The target is a rubrerythrin diiron-binding domain-containing protein from Bacillales.

Target sequence: MQYYLRQSSENTEIVDELTKAINGEYSAIHCYEQLANQSPNTEINNRILEIRNDEIRHYQTFSHLYASLTGNQPSPKQTEQCAADFRSGILASFKDEQETVDFYYEIARKTNNPVIREAFTQAAADEQNHAVWFLYFMNRH

Starting minibinder: DSIRRLLRQRMRRHERALPILERIYRRSRPSSDGSGFGDNAEFQALIRRVMRRIRARMEFIRRLL

A model of the two together, with the target as the first chain:
């Protein structure tokens, strides 16, 4: 009984965390398309689209995990409004990426499931790389 | 093989990121002008933490190659 109750509580928490992660990735996929279209040159455009491709892969990975735990497909929602211009979008993206790094590493730290741990550890590493690129764009050399 | 190619691609991403961070760190930007950072020490601590995380991931990848 006690073991079953602990498993049920842990599954509820990870499903909520996956839902938040899926919605965040879904929002990023949409907002980074807009941001790429606002980019001042091809090099920045290509980099943002490459970042967006990583977010699509994360969305797919987390959706598979969600479905394997719940038996259902996720119902993603855009939970953030996209920034109105390129400069504010880069700043918002840096902050969002750095917050997401912390969020994904905490999920990885807490879980007892090694598949979930590696998925979030790798996703956090990808998000950290993205944050560096957004910081670079903010600091134009 | 395809796994090693993926790992090398991930390694190259980190190798490109570290010089960017090192330059930003050395140039230090104290700012309260809307960048969201309080002072130079807090910003430098964030950059040090980011570099530490990246180096740890690079070491993990090296063990797999």

All structures and binding effects here are computed, and would need confirming by experiment.

## Variant 1: R29I

What R29I produces is essentially unchanged predicted binding. Binder position 29 is in a loop, and neither arginine nor isoleucine makes steady contact with the target there. The starting design remains the baseline.

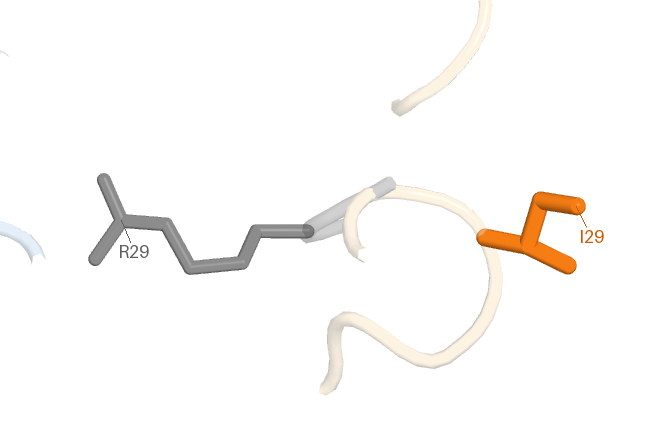
R29I, with the old binder overlaid on the new pose, the old side chain gray and the new one orange; target residues, blue in these close-ups, are too distant to appear. In every panel, a dashed line is a polar contact in that particular model; the text counts only contacts that most of the models share.

## Variant 2: S35W

According to the structural model, S35W leaves binding about the same. This loop serine only grazes the target's L91 and K95, whereas tryptophan lies against R87, L91 and M138, and the binder's F37 picks up M138. The extra contact brings no clear benefit, so the swap is not kept.

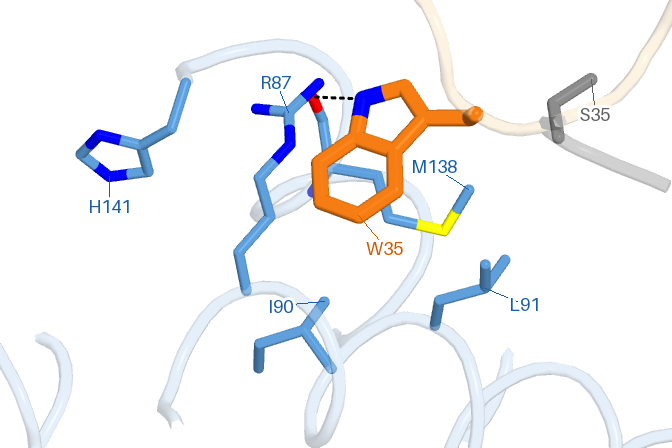
S35W with target residues R87, L91 and M138.

## Variant 3: A17G

If the binder acquires A17G, the complex is predicted to be less stable. A17, in helix 1, rests on the target's V132, and the glycine variant cannot be placed reliably. Glycine removes the methyl group and favors helices less, either of which could matter. Alanine stays.

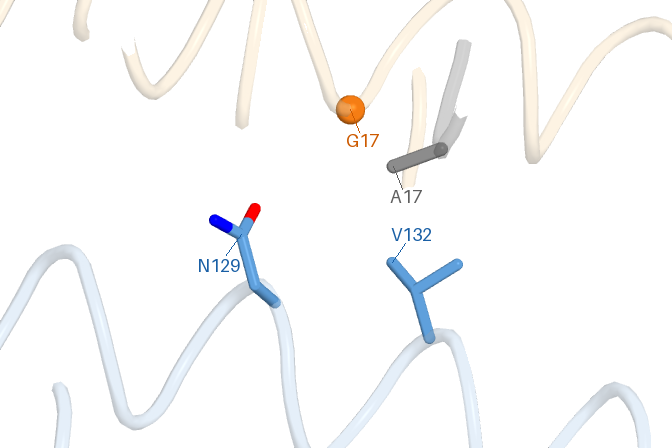
A17G beside target residues N129 and V132.

## Variant 4: I24F

Compared with the baseline, I24F is predicted to be about as effective a binder. I24, in helix 1, makes a hydrophobic contact with the target's L135. Phenylalanine is also hydrophobic, but its placement is uncertain, so contacts cannot explain the tie. The baseline is unchanged.

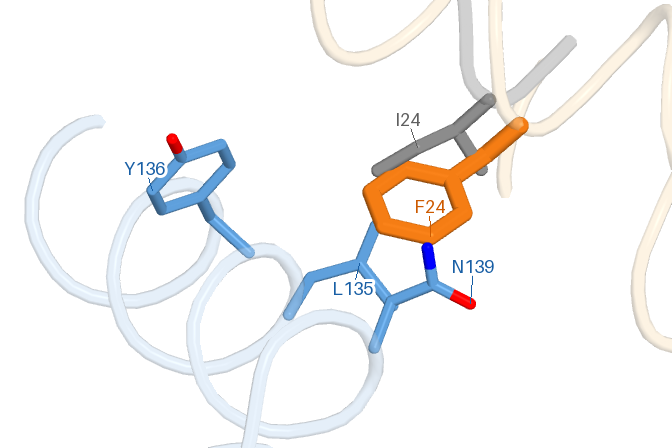
I24F with target residues L135, Y136 and N139.

## Variant 5: R13Y

Consider R13Y: predicted affinity is lower than the baseline's. In helix 1, R13 forms a salt bridge with the target's D54 and a backbone hydrogen bond with N129, though it also sits near the target's positively charged R57. The tyrosine variant has no dependable pose. A bulky, rigid ring may fit poorly here, and the swap is dropped.

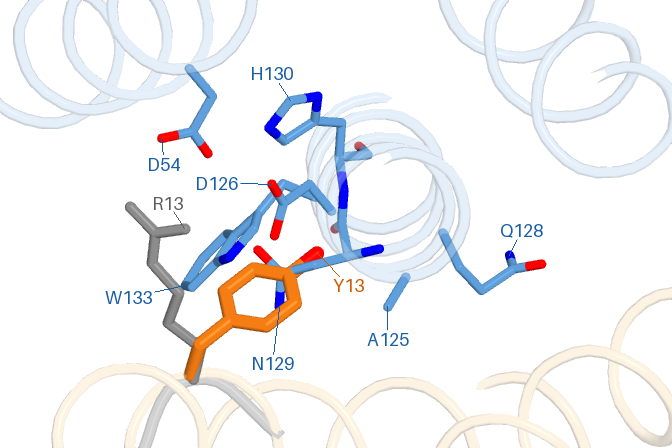
R13Y overlaid on the earlier pose, with target residues D54, A125, D126 and N129.

## Variant 6: R53H

The expected effect of R53H is weaker binding. From helix 2, R53 pairs with the target's D102 and leans on Y105. Histidine is shorter and mostly neutral, so it probably cannot maintain that salt bridge, although the variant's pose is too uncertain to tell. Arginine stays.

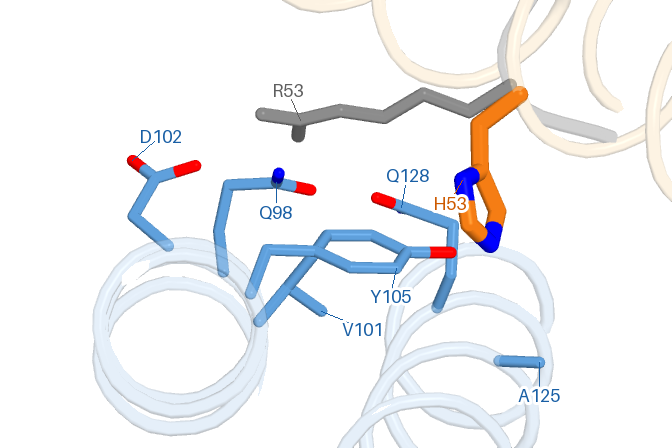
R53H overlaid on the earlier pose, with target residues D102 and Y105.

## Variant 7: R10K

R10K produces weaker predicted binding. R10, in helix 1, lies along the target's Q122 and hydrogen-bonds to it, while the lysine variant finds no clear position. Lysine preserves the charge, which suggests that arginine's reach or its flat, hydrogen-bonding guanidinium group matters. The swap is discarded.

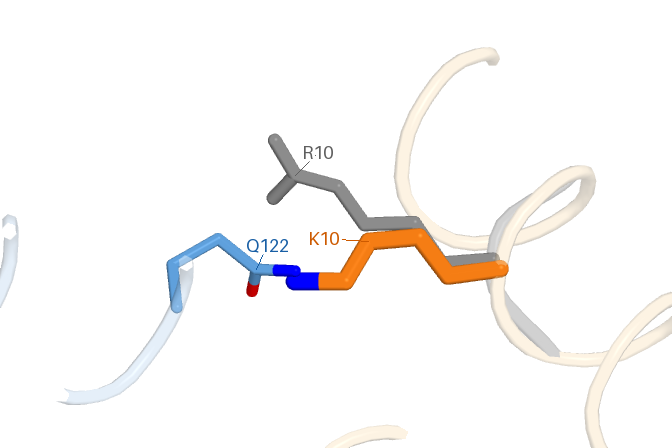
R10K overlaid on the earlier pose, next to target residue Q122.

## Variant 8: L46I

In the model, L46I decreases binding. L46, in helix 2, sits against the target's F94 and Q98, and how the isoleucine version docks is unresolved. Isoleucine is the same size but branches closer to the backbone, which may spoil the fit or strain the helix. Leucine stays.

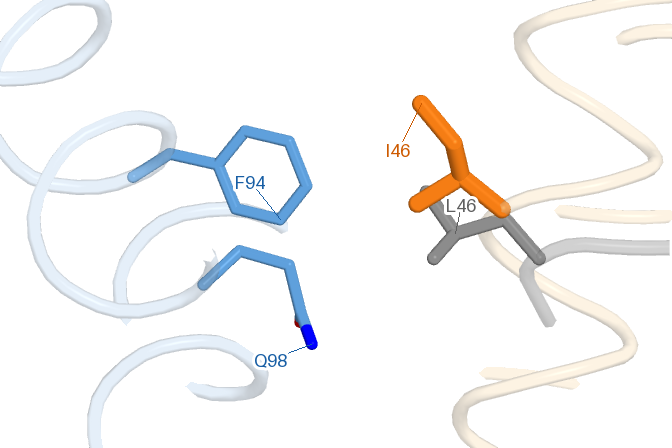
L46I with target residues F94 and Q98.

## Variant 9: R23K

With R23K, the complex is expected to be less stable. R23, in helix 1, only brushes the target's Y136, and the lysine variant yields no trustworthy pose. So slight a contact does not explain the loss. The starting design is still the baseline.

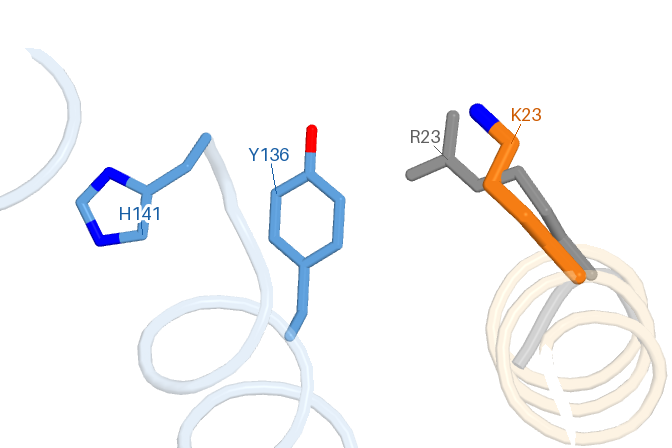
R23K near target residues Y136 and H141.

## Variant 10: L6R

Against the baseline, L6R is predicted to be a far stronger binder. L6, early in helix 1, has no steady partner, whereas arginine forms a salt bridge with the target's E118. A long, positive side chain plausibly anchors this end of the helix to that acid.

Other contacts shift too. The binder's R10, R13 and I47 gain packing against A125, N129 and L135, respectively. Meanwhile, L46 leaves Q98, V50 leaves Q128, and the binder's R57 loses its hydrogen bond to Q122. L6R becomes the baseline.

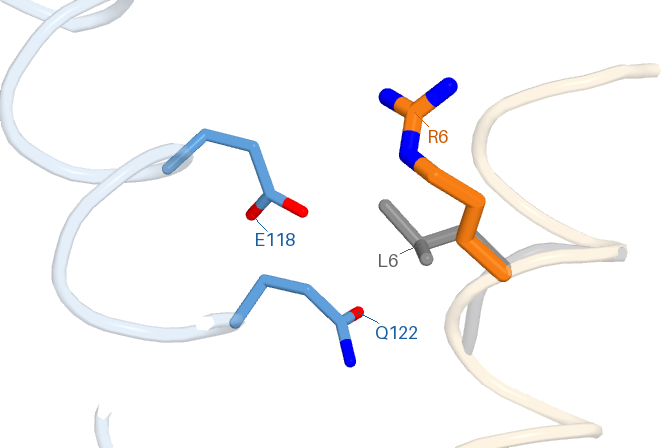
L6R with target residues E118 and Q122, the old binder overlaid on the new pose.

## Variant 11: R10K

Take R10K again, now alongside R6: predicted affinity falls sharply. In this baseline, R10 forms a salt bridge with the target's E118, hydrogen-bonds to Q122 and packs against Q122 and A125. The lysine variant again cannot be positioned with confidence. The larger penalty may reflect how much more this arginine now does, and R10 stays.

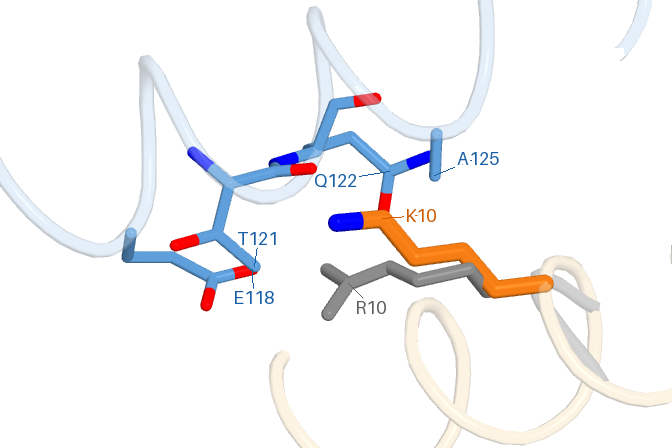
R10K overlaid on the earlier pose, with target residues E118, Q122 and A125.

## Variant 12: R13M

The predicted effect of R13M is stronger binding. By now R13 has salt bridges with the target's D54 and D126 and rests on N129, but it is still close to the target's R57. Methionine gives up the salt bridges, removes that repulsion and packs against A125 and N129. Since uncharged tyrosine fares worse in the starting design, removing charge is probably not the whole explanation; a slim, flexible chain seems to suit the site.

In helix 2, V50 gains contact with F94, R53 trades V101 for Q98, and the binder's R57 gains a hydrogen bond to Y105. The baseline is now L6R/R13M.

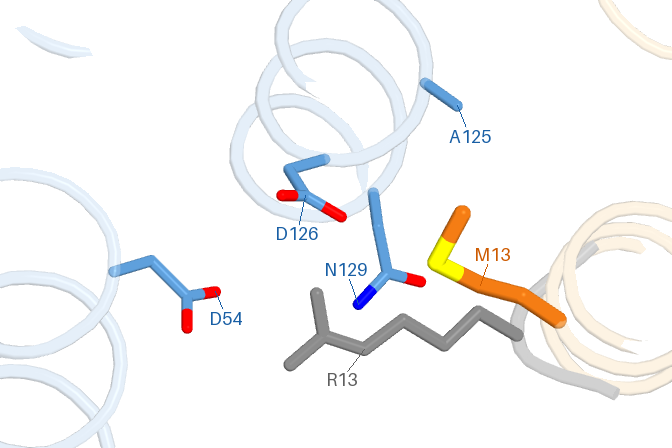
R13M with target residues D54, A125, D126 and N129.

## Variant 13: F43P

What F43P produces is much weaker predicted binding. F43, in helix 2, lies against the target's L135 and N139, and the proline variant has no well-defined pose. Proline lacks a backbone NH and restricts backbone geometry, so a distorted helix is a reasonable suspect. The swap is dropped.

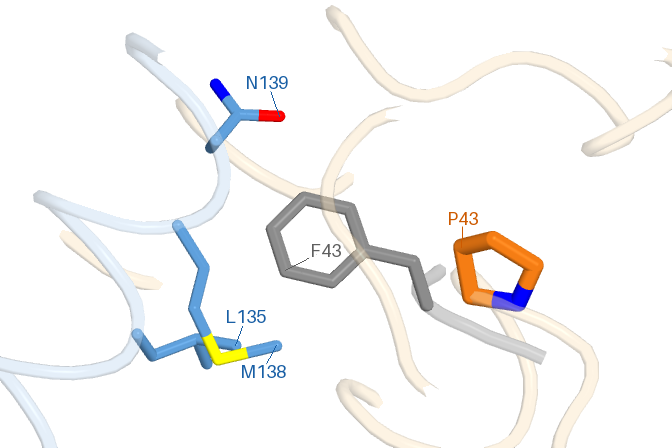
F43P with target residues L135, M138 and N139.

## Variant 14: R6N

According to the model, R6N greatly decreases binding. It removes the arginine that pairs with the target's E118, and the resulting complex is uncertain. Asparagine is short and neutral, so this result, together with L6R, suggests that position 6 needs reach and positive charge. R6 stays.

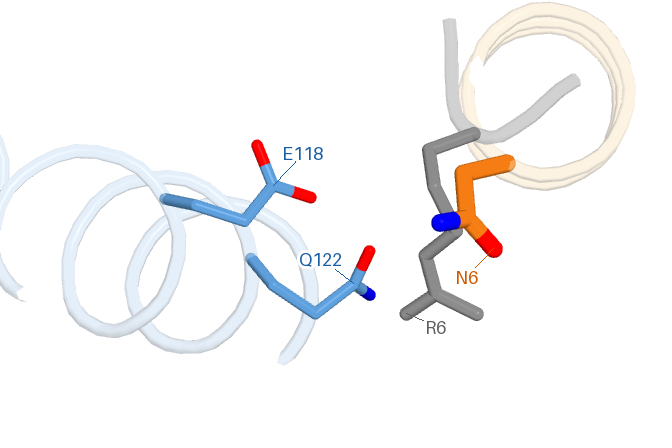
R6N with target residues E118 and Q122.

## Variant 15: F43S

If the binder takes F43S, the complex is predicted to be about as stable as before. Serine loses the ring's packing against the target's L135 and makes only glancing contact with N139. The ring thus seems dispensable, which points to the backbone as the problem with proline. The baseline keeps F43.

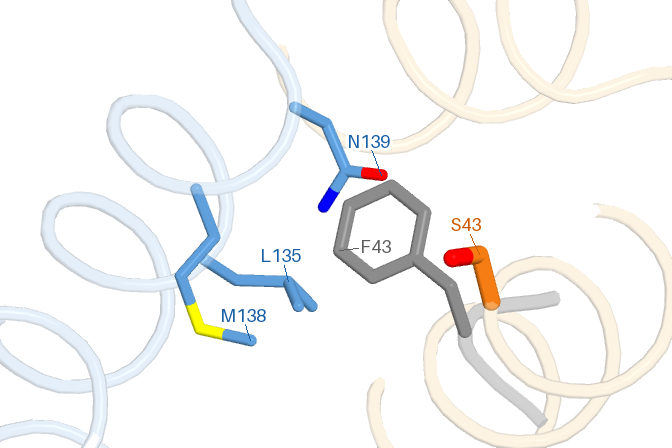
F43S with target residues L135, M138 and N139.

## Variant 16: A17Q

Relative to the baseline, A17Q is predicted to be a weaker binder. Glutamine keeps alanine's contact with the target's V132 and adds packing and a hydrogen bond with N129, but the binder's R57 loses its hydrogen bond to Y105. Perhaps the larger polar group is costly to bury or nudges the binder out of position. With glycine also unfavorable, alanine looks well sized and stays.

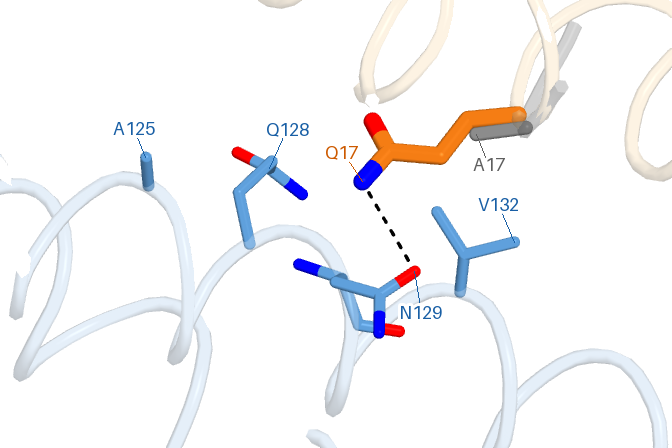
A17Q with target residues N129 and V132.

## Variant 17: F43Y

Consider F43Y: predicted affinity rises above the baseline's. Tyrosine keeps phenylalanine's packing against the target's L135 and N139, adds M138, and hydrogen-bonds to the backbone of L135 and N139. Elsewhere, the binder's R53 loses contact with Q98. Serine's hydroxyl brings no gain, so the benefit probably comes from a hydroxyl held far enough out to reach the target's backbone. The swap is kept.

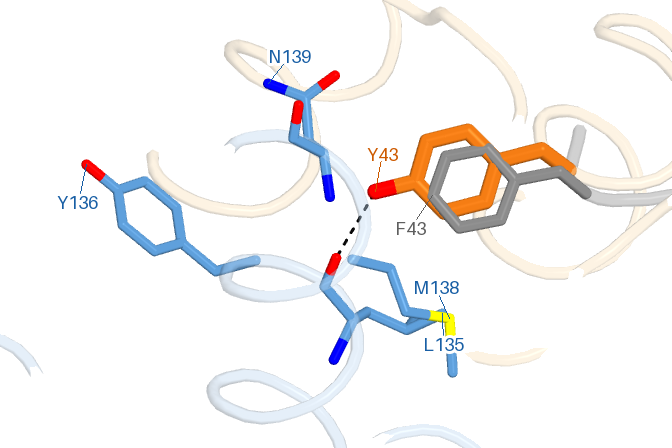
F43Y with target residues L135, M138 and N139.

## What the target wants

The best design overall is L6R/R13M/F43Y, which has a confidently modelled interface and is predicted to bind far better than the start.

Final sequence: DSIRRRLRQRMRMHERALPILERIYRRSRPSSDGSGFGDNAEYQALIRRVMRRIRARMEFIRRLL

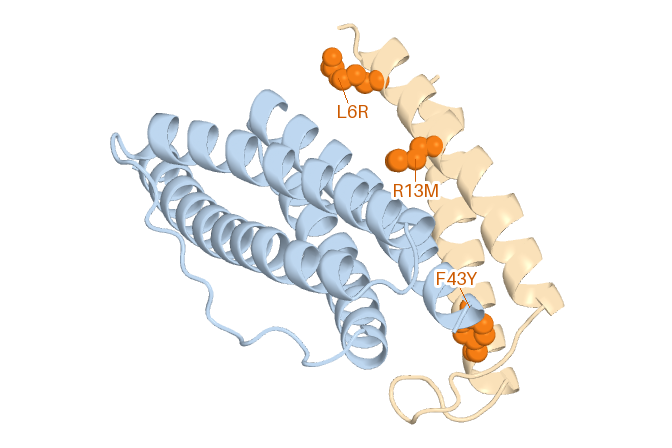
The final complex, with the target pale blue, the binder pale orange and the side chains changed by L6R/R13M/F43Y as orange spheres.

The predictions favor arginines at the polar end of the site. The binder's R6 and R10 both pair with the target's E118, R10 also engages Q122, and R53 pairs with D102. The binder's R57 hydrogen-bonds to Y105, though no swap probes its value.

Further along helix 1, they favor flexible methionine at position 13, against the target's A125 and N129, and small alanine at 17, against V132. The binder's I20, L21 and I24 extend the hydrophobic contact across V132, W133, L135 and Y136. From helix 2, L46 and V50 cover F94 and L135, while tyrosine at 43 combines packing with hydrogen bonds to the target's backbone.

The predictions argue against shorter replacements for the arginines at 6, 10, 23 and 53, even lysine at 10 and 23. They also disfavor tyrosine at 13, glycine or glutamine at 17, proline at 43 and isoleucine at 46. The loop swaps at 29 and 35 make little difference, and added contact alone does not guarantee better predicted binding.